# Mutating a minibinder against a Yersinia HNH protein

The target is an HNH endonuclease domain-containing protein from Yersinia, or possibly one domain of it.

Target sequence: MAGTKGLGTVEKVGKLGDVAKLGKAVELEKLDSYLGTYKGKNVLLQNVDVVKMNYIKRSNEDLLALRRTFNNSVRRDFAKSIANHPDVVARLDTSQREMLSIGRIPKDYQAHHKLPLEDSGTNDFSNLVLIKSAPEHPVFTTTQRRISNNLSPKGENTVLWPVPKGVIYP

Starting minibinder: MKRTFVFALSLSSERSGWSVRLTQYEERLPDGRKRARFEIRRRDPRGRERRPIIIRAPEAEANAMPVAIFDAIREFLARQ

The predicted pose of the binder on its target:
Amino acid sequence: MAGTKGLGTVEKVGKLGDVAKLGKAVELEKLDSYLGTYKGKNVLLQNVDVVKMNYIKRSNEDLLALRRTFNNSVRRDFAKSIANHPDVVARLDTSQREMLSIGRIPKDYQAHHKLPLEDSGTNDFSNLVLIKSAPEHPVFTTTQRRISNNLSPKGENTVLWPVPKGVIYP
Amino acid sequence: MKRTFVFALSLSSERSGWSVRLTQYEERLPDGRKRARFEIRRRDPRGRERRPIIIRAPEAEANAMPVAIFDAIREFLARQ
């Protein structure tokens, strides 16, 4: 049963990781722009996709295991993996990139899951993005919290989930 | 009554030149109840806006209604 739950989680992640095959099931949507809110002000976000999700919370056991793995290894490994990425080189200075190369996140950034670990998200690097701590990151987390706090206790919870594009955002 | 911005998104069709903006507000009624308000604004290829479509929905539908509206917007753009 535990192995089946893990396999089920991997299959859900595999479907998301293979967008070409799972595009029919997830229907990744692309936008011209997304306008959110942070500290009472409207914040314009570009390069945002929208995912239609039937939000079903992952078991607490699976979620804690994914968070532990993220905190203990994946975040560090992701940082190292992107230090020389062209988009990172174009936007970060040498000091910030040196931090990434040793597995540390620069002060003004965070590693963010595009799809939430609470539902279908994974620790695959394709589900991670280096995102500016302000104002972009809290706009996403505020939007995501609003959605997850208003889920129907009985019904299907199909939602529009904004996703920052790329390896580094914006 | 107070109206608070929640989010907006914009989609366009490069083939037809049409674009559509969906905006969601939260409205707080005088009695303290909340409801969702959606505004759909369509812009034609020459930059002219059609009459806006306004939809009000119970707060319980605030997450689901944008999905249905988003699908309708995509259908509209595909037909132009």

All structures and effects on binding below are computed predictions, not measurements.

## Step 1: F5H

Is it true that F5H would leave binding unaffected?

Prediction: Yes, essentially unaffected.

Phe5, on the binder's first strand, lies against target Leu35, Gly36 and Asn42. In a shifted pose, histidine still touches Leu35 and Asn42 and adds hydrogen bonds to target Thr37 and Asn42. This partly polar patch seems to accept either ring. The starting design remains the parent, the design on which the next step builds.

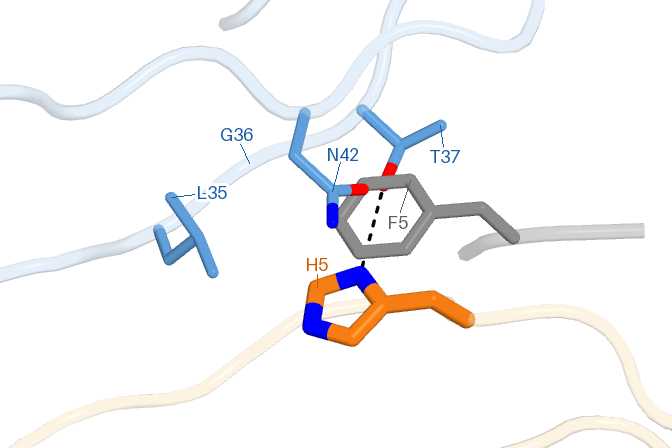
F5H beside target Leu35, Gly36, Thr37 and Asn42, with the old side chain gray, the new one orange and target residues blue. These views use one predicted model apiece and draw its polar contacts as dashes; the discussion ignores those that don't recur across predictions.

## Step 2: E59F+V67Q

Would swapping the parent for E59F+V67Q improve binding?

Prediction: No, a large setback.

In the parent's helix, Glu59 only grazes target Asn150, while Val67 nestles among target Lys52, Thr158, Val159 and Leu160. The variant cannot be placed reliably on the target. Polar glutamine plausibly suits that largely nonpolar seat poorly, though E59F may share the blame. Neither mutation is kept.

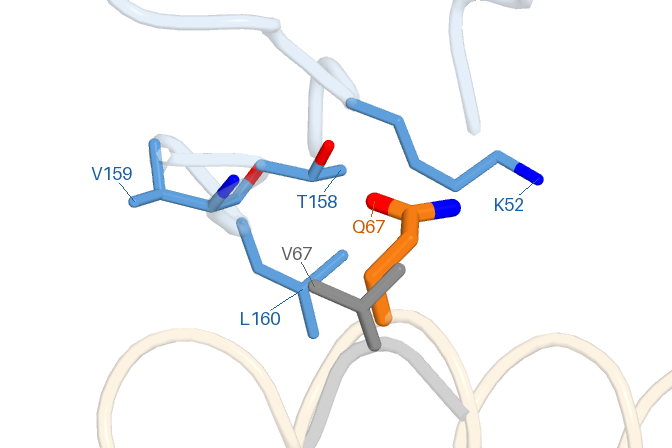
V67Q, overlaid on the parent's pose, with target Lys52, Thr158, Val159 and Leu160.

## Step 3: Q24R+M65R

If Q24R+M65R were the only difference from the parent, would binding remain the same?

Prediction: No, it would increase.

On the binder's second strand, Gln24 brushes target Arg146, and arginine extends that light touch to Ile147 and Asn150. Helix position 65 makes no lasting contact before or after. The pose shifts and binder Glu59 gains a hydrogen bond to target Asn150, so the benefit may be indirect. This variant becomes the parent.

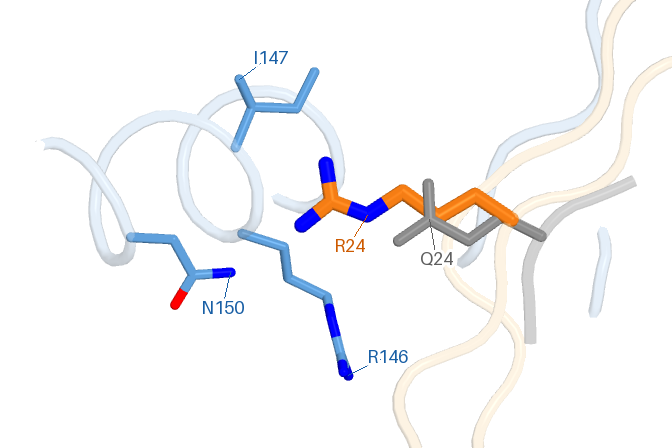
Q24R with target Arg146, Ile147 and Asn150.

## Step 4: R56E

Is the R56E variant predicted to bind more strongly?

Prediction: No, it appears comparable.

Position 56, on the binder's fourth strand, does not engage the target with either side chain, which probably explains why reversing its charge matters little. The parent keeps Arg56.

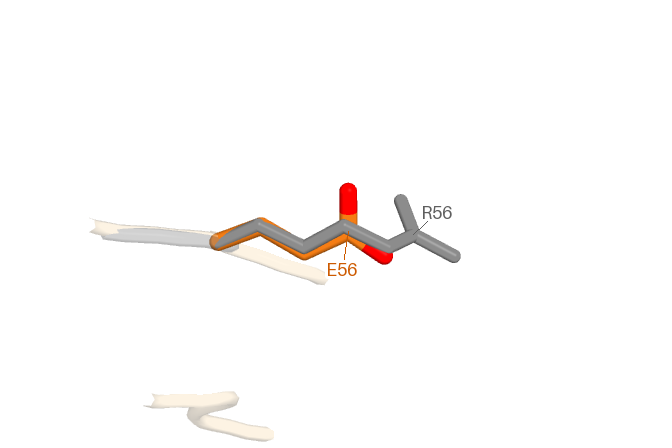
R56E, with the parent overlaid on the variant's pose and no target residue near enough to draw.

## Step 5: P66L

How would you describe the impact of P66L on binding?

Prediction: Positive, most likely.

Pro66 in the binder's helix scarcely reaches target Leu160, whereas leucine settles against it. The added hydrophobic contact probably helps, and leucine also generally suits a helix better than proline. Elsewhere, binder Glu59 now bonds to target Asn150 through its backbone, and binder Arg74 stops leaning on target Glu29. P66L is carried forward.

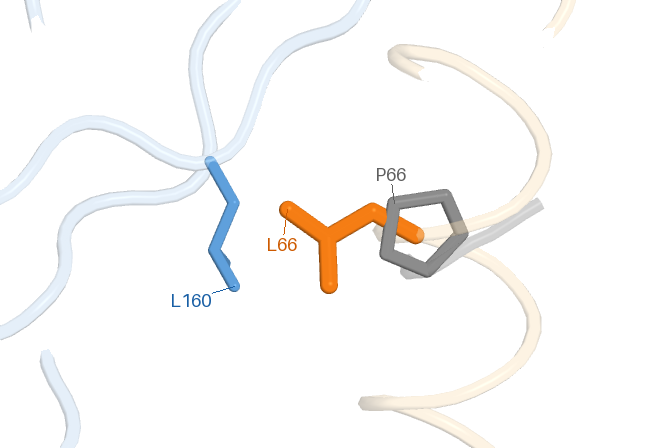
P66L with target Leu160.

## Step 6: F5W+L9Q

Would F5W+L9Q likely compromise the binder's hold?

Prediction: Yes, likely severely.

On the parent's first strand, Phe5 covers target Leu35, Gly36, Thr37 and Asn42, and Leu9 meets target Leu31. No trustworthy arrangement emerges for the variant. Tryptophan may be too bulky, or glutamine too polar beside a leucine, but the effects cannot be separated. The parent stands.

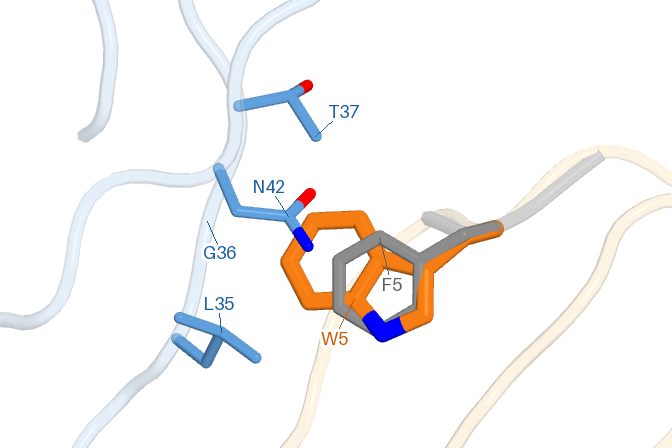
F5W, overlaid on the parent's pose, with target Leu35, Gly36, Thr37 and Asn42.

## Step 7: V6I+L9M

Is it true that V6I+L9M would make no difference to binding?

Prediction: No, binding would rise.

On the binder's first strand, Ile6 rests against target Arg146 as valine did. Where Leu9 touches only target Leu31, Met9 also reaches Tyr34, Val50 and Leu160. Binder Arg74 regains its contact with target Glu29. Long, flexible methionine plausibly fills the hydrophobic cluster better, although neither mutation is tested alone. Both enter the parent.

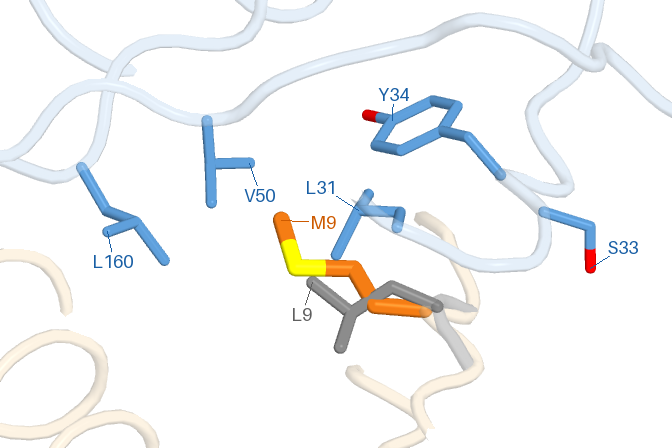
L9M with target Leu31, Ser33, Tyr34, Val50 and Leu160.

## Step 8: A8F+N63Y

Would replacing the parent with A8F+N63Y improve binding?

Prediction: No, a major setback.

Binder Phe8 preserves alanine's backbone hydrogen bonding with target Leu35 and adds side-chain contact. In the helix, Asn63 bonds to the backbone of target Ile147 and Asn150 and touches Val159; tyrosine bonds to the backbone of target Arg146 instead and leaves Val159. Binder Met9, Glu26 and Glu59 also lose links to target Leu160, Arg146 and Asn150, respectively. Added bulk at either site may pry the surfaces apart. Both mutations are dropped.

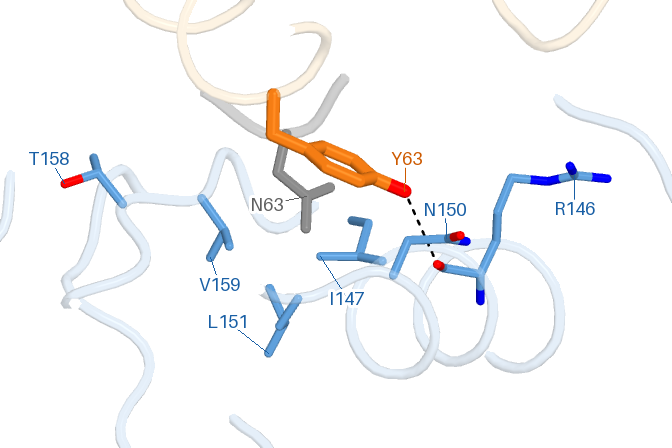
N63Y with target Arg146, Ile147, Asn150, Leu151, Thr158 and Val159.

## Step 9: A68L

With A68L as the only change, would binding remain the same?

Prediction: Yes, about the same.

Neither alanine nor leucine at this binder helix position holds a contact with the target, so the extra hydrophobic surface presumably has no partner. Ala68 stays.

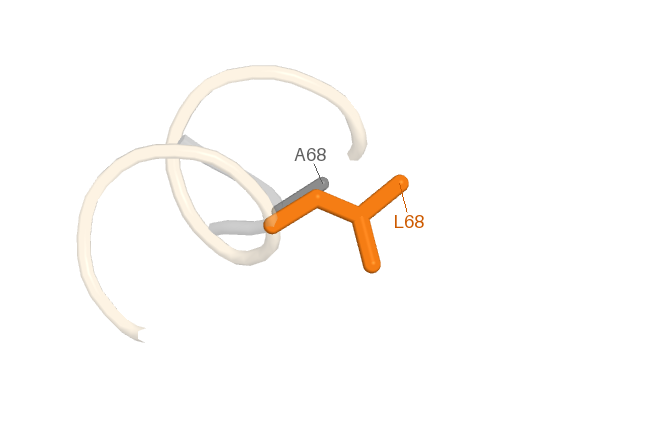
A68L, with no target residue near enough to draw.

## Step 10: M9F+L11K

Is M9F+L11K expected to bind more strongly?

Prediction: No, it looks comparable.

On the binder's first strand, Phe9 retains contact with target Leu31 and Tyr34 but not Val50 or Leu160. Lys11 trades leucine's contact with target Leu31 for a salt bridge to Glu29 and a hydrogen bond to the Lys30 backbone. Binder Ser10 also gains hydrogen bonds to target Ser33. Polar gains may offset lost packing, and the parent is unchanged.

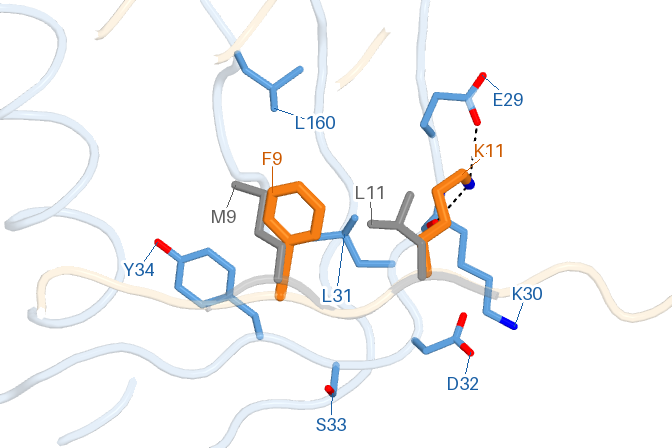
M9F+L11K with target Glu29, Lys30, Leu31, Tyr34 and Leu160.

## Step 11: S10P+R21Y

What impact would S10P+R21Y have on binding?

Prediction: Strongly negative, most likely.

Binder Ser10 pairs backbone to backbone with target Asp32 and Ser33. Proline, lacking an amide hydrogen, merely rests on Ser33. Binder Ser12 also loses its bonds to target Asp32, and Met9 its contact with target Val50. Second-strand position 21 skims target Leu35 either way, so broken strand pairing is the likelier cause, though it is not isolated. The parent is retained.

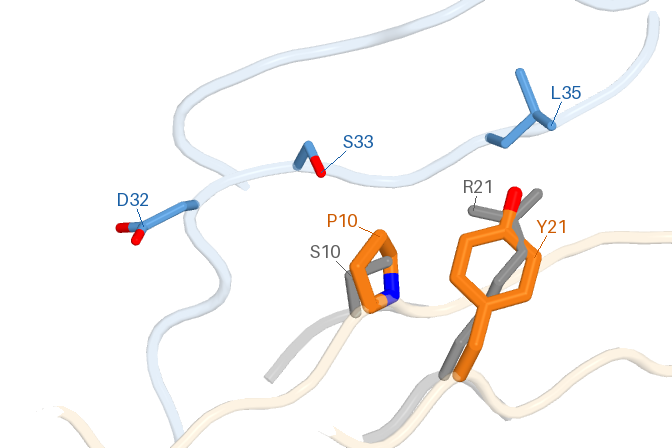
S10P+R21Y with target Asp32, Ser33 and Leu35.

## Step 12: E59N

Would E59N likely loosen the binder's hold?

Prediction: Unlikely; the hold probably stays the same.

Glu59 in the binder's helix forms a salt bridge with target Arg146 and a backbone hydrogen bond to Asn150. Asparagine keeps only a faint contact with Asn150, suggesting those interactions contribute little overall, perhaps because water competes for them. Glu59 stays.

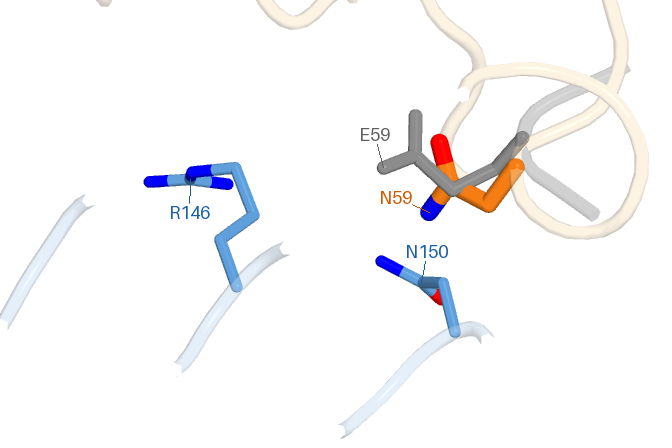
E59N with target Arg146 and Asn150.

## Step 13: F7Q+R21F

Is it true that F7Q+R21F would leave binding unchanged?

Prediction: No, binding would drop.

On the binder's first strand, Phe7 presses against target Tyr34, and glutamine substitutes a hydrogen bond. Binder position 21 loses its marginal contact with target Leu35. A hydrogen bond may be poor compensation for aromatic packing, though R21F could contribute. Neither mutation is adopted.

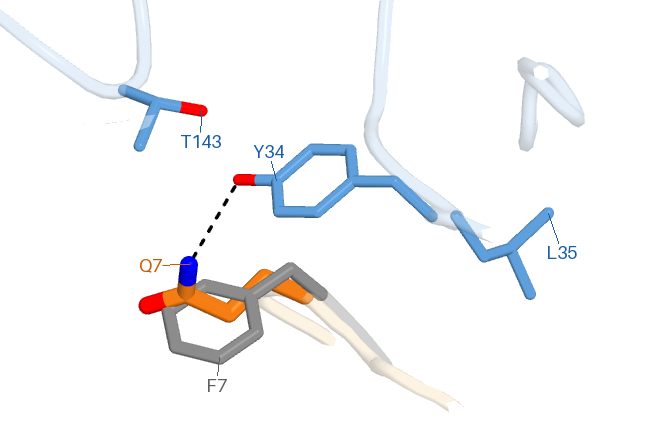
F7Q with target Tyr34, Leu35 and Thr143.

## Step 14: S12G+D71S

Would trading the parent for S12G+D71S improve binding?

Prediction: No, it is a lateral change.

Binder Gly12 loses serine's side-chain hydrogen bond to target Asp32 but keeps the backbone one. In the helix, Ser71 gives up aspartate's salt bridge with target Lys52, but also ends a close approach to negatively charged target Glu27. Lost attraction and relieved repulsion may roughly cancel. The parent stays.

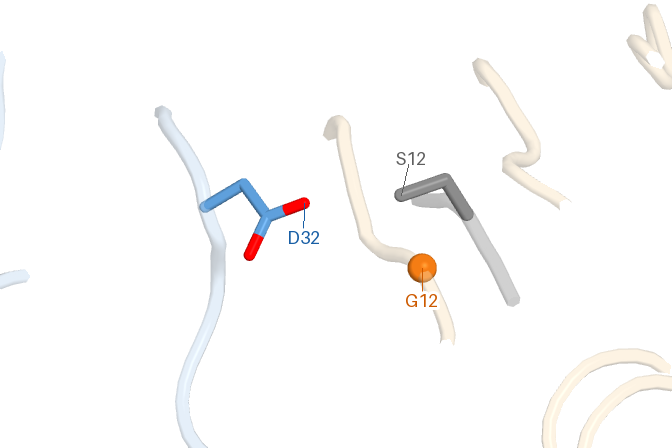
S12G with target Asp32.

## Step 15: A60L

If A60L alone distinguished the variant from the parent, would binding remain the same?

Prediction: Yes, much the same.

Ala60 in the binder's helix just reaches target Asn150. Leucine also grazes Leu151 and Ser152, apparently too lightly to matter. It is not kept.

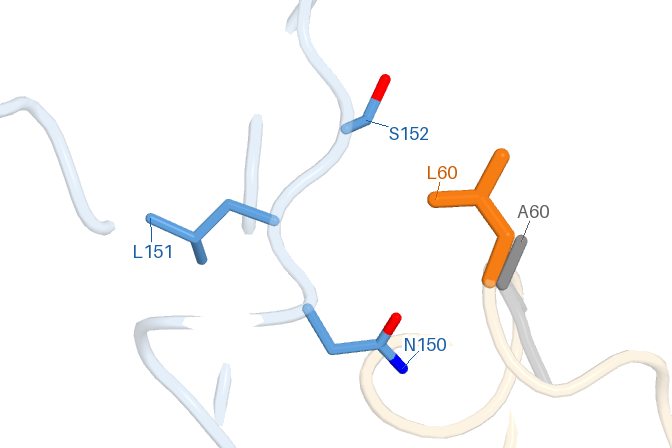
A60L with target Asn150, Leu151 and Ser152.

## The resulting design

The best design, from step 7, carries V6I+L9M+Q24R+M65R+P66L. It is predicted to bind far better than the start, with a confidently modelled interface.

Final sequence: MKRTFIFAMSLSSERSGWSVRLTRYEERLPDGRKRARFEIRRRDPRGRERRPIIIRAPEAEANARLVAIFDAIREFLARQ

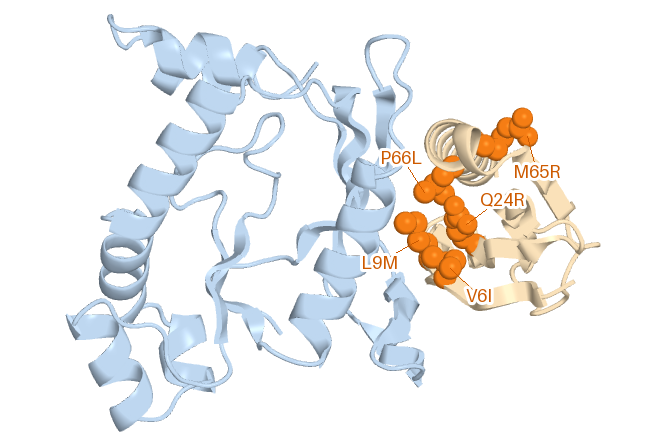
The final complex, with the target pale blue, the binder pale orange and side chains that differ from the start as orange spheres.

## What this target wants

The predictions favor a binder strand whose backbone at positions 8, 10 and 12 bonds with target Leu35, Ser33 and Asp32. Along it, they favor aromatic Phe7 against target Tyr34 and a hydrophobic residue such as Met9 near target Leu31. Binder position 5 accepts phenylalanine or histidine.

In the binder's helix, they favor nonpolar Leu66, Val67 and Phe70 around target Leu160, and compact, polar Asn63 against the target backbone. Binder Arg24 and Arg65 help when introduced together, for reasons the contacts leave unclear.

They argue against proline in the pairing strand, glutamine at binder positions 7, 9 or 67, and bulky rings at 8 and 63 together, although each warning comes from paired mutations. The salt bridges from binder positions 59 and 71 appear dispensable, and the mutations tried at 56, 60 and 68 bring no predicted gain.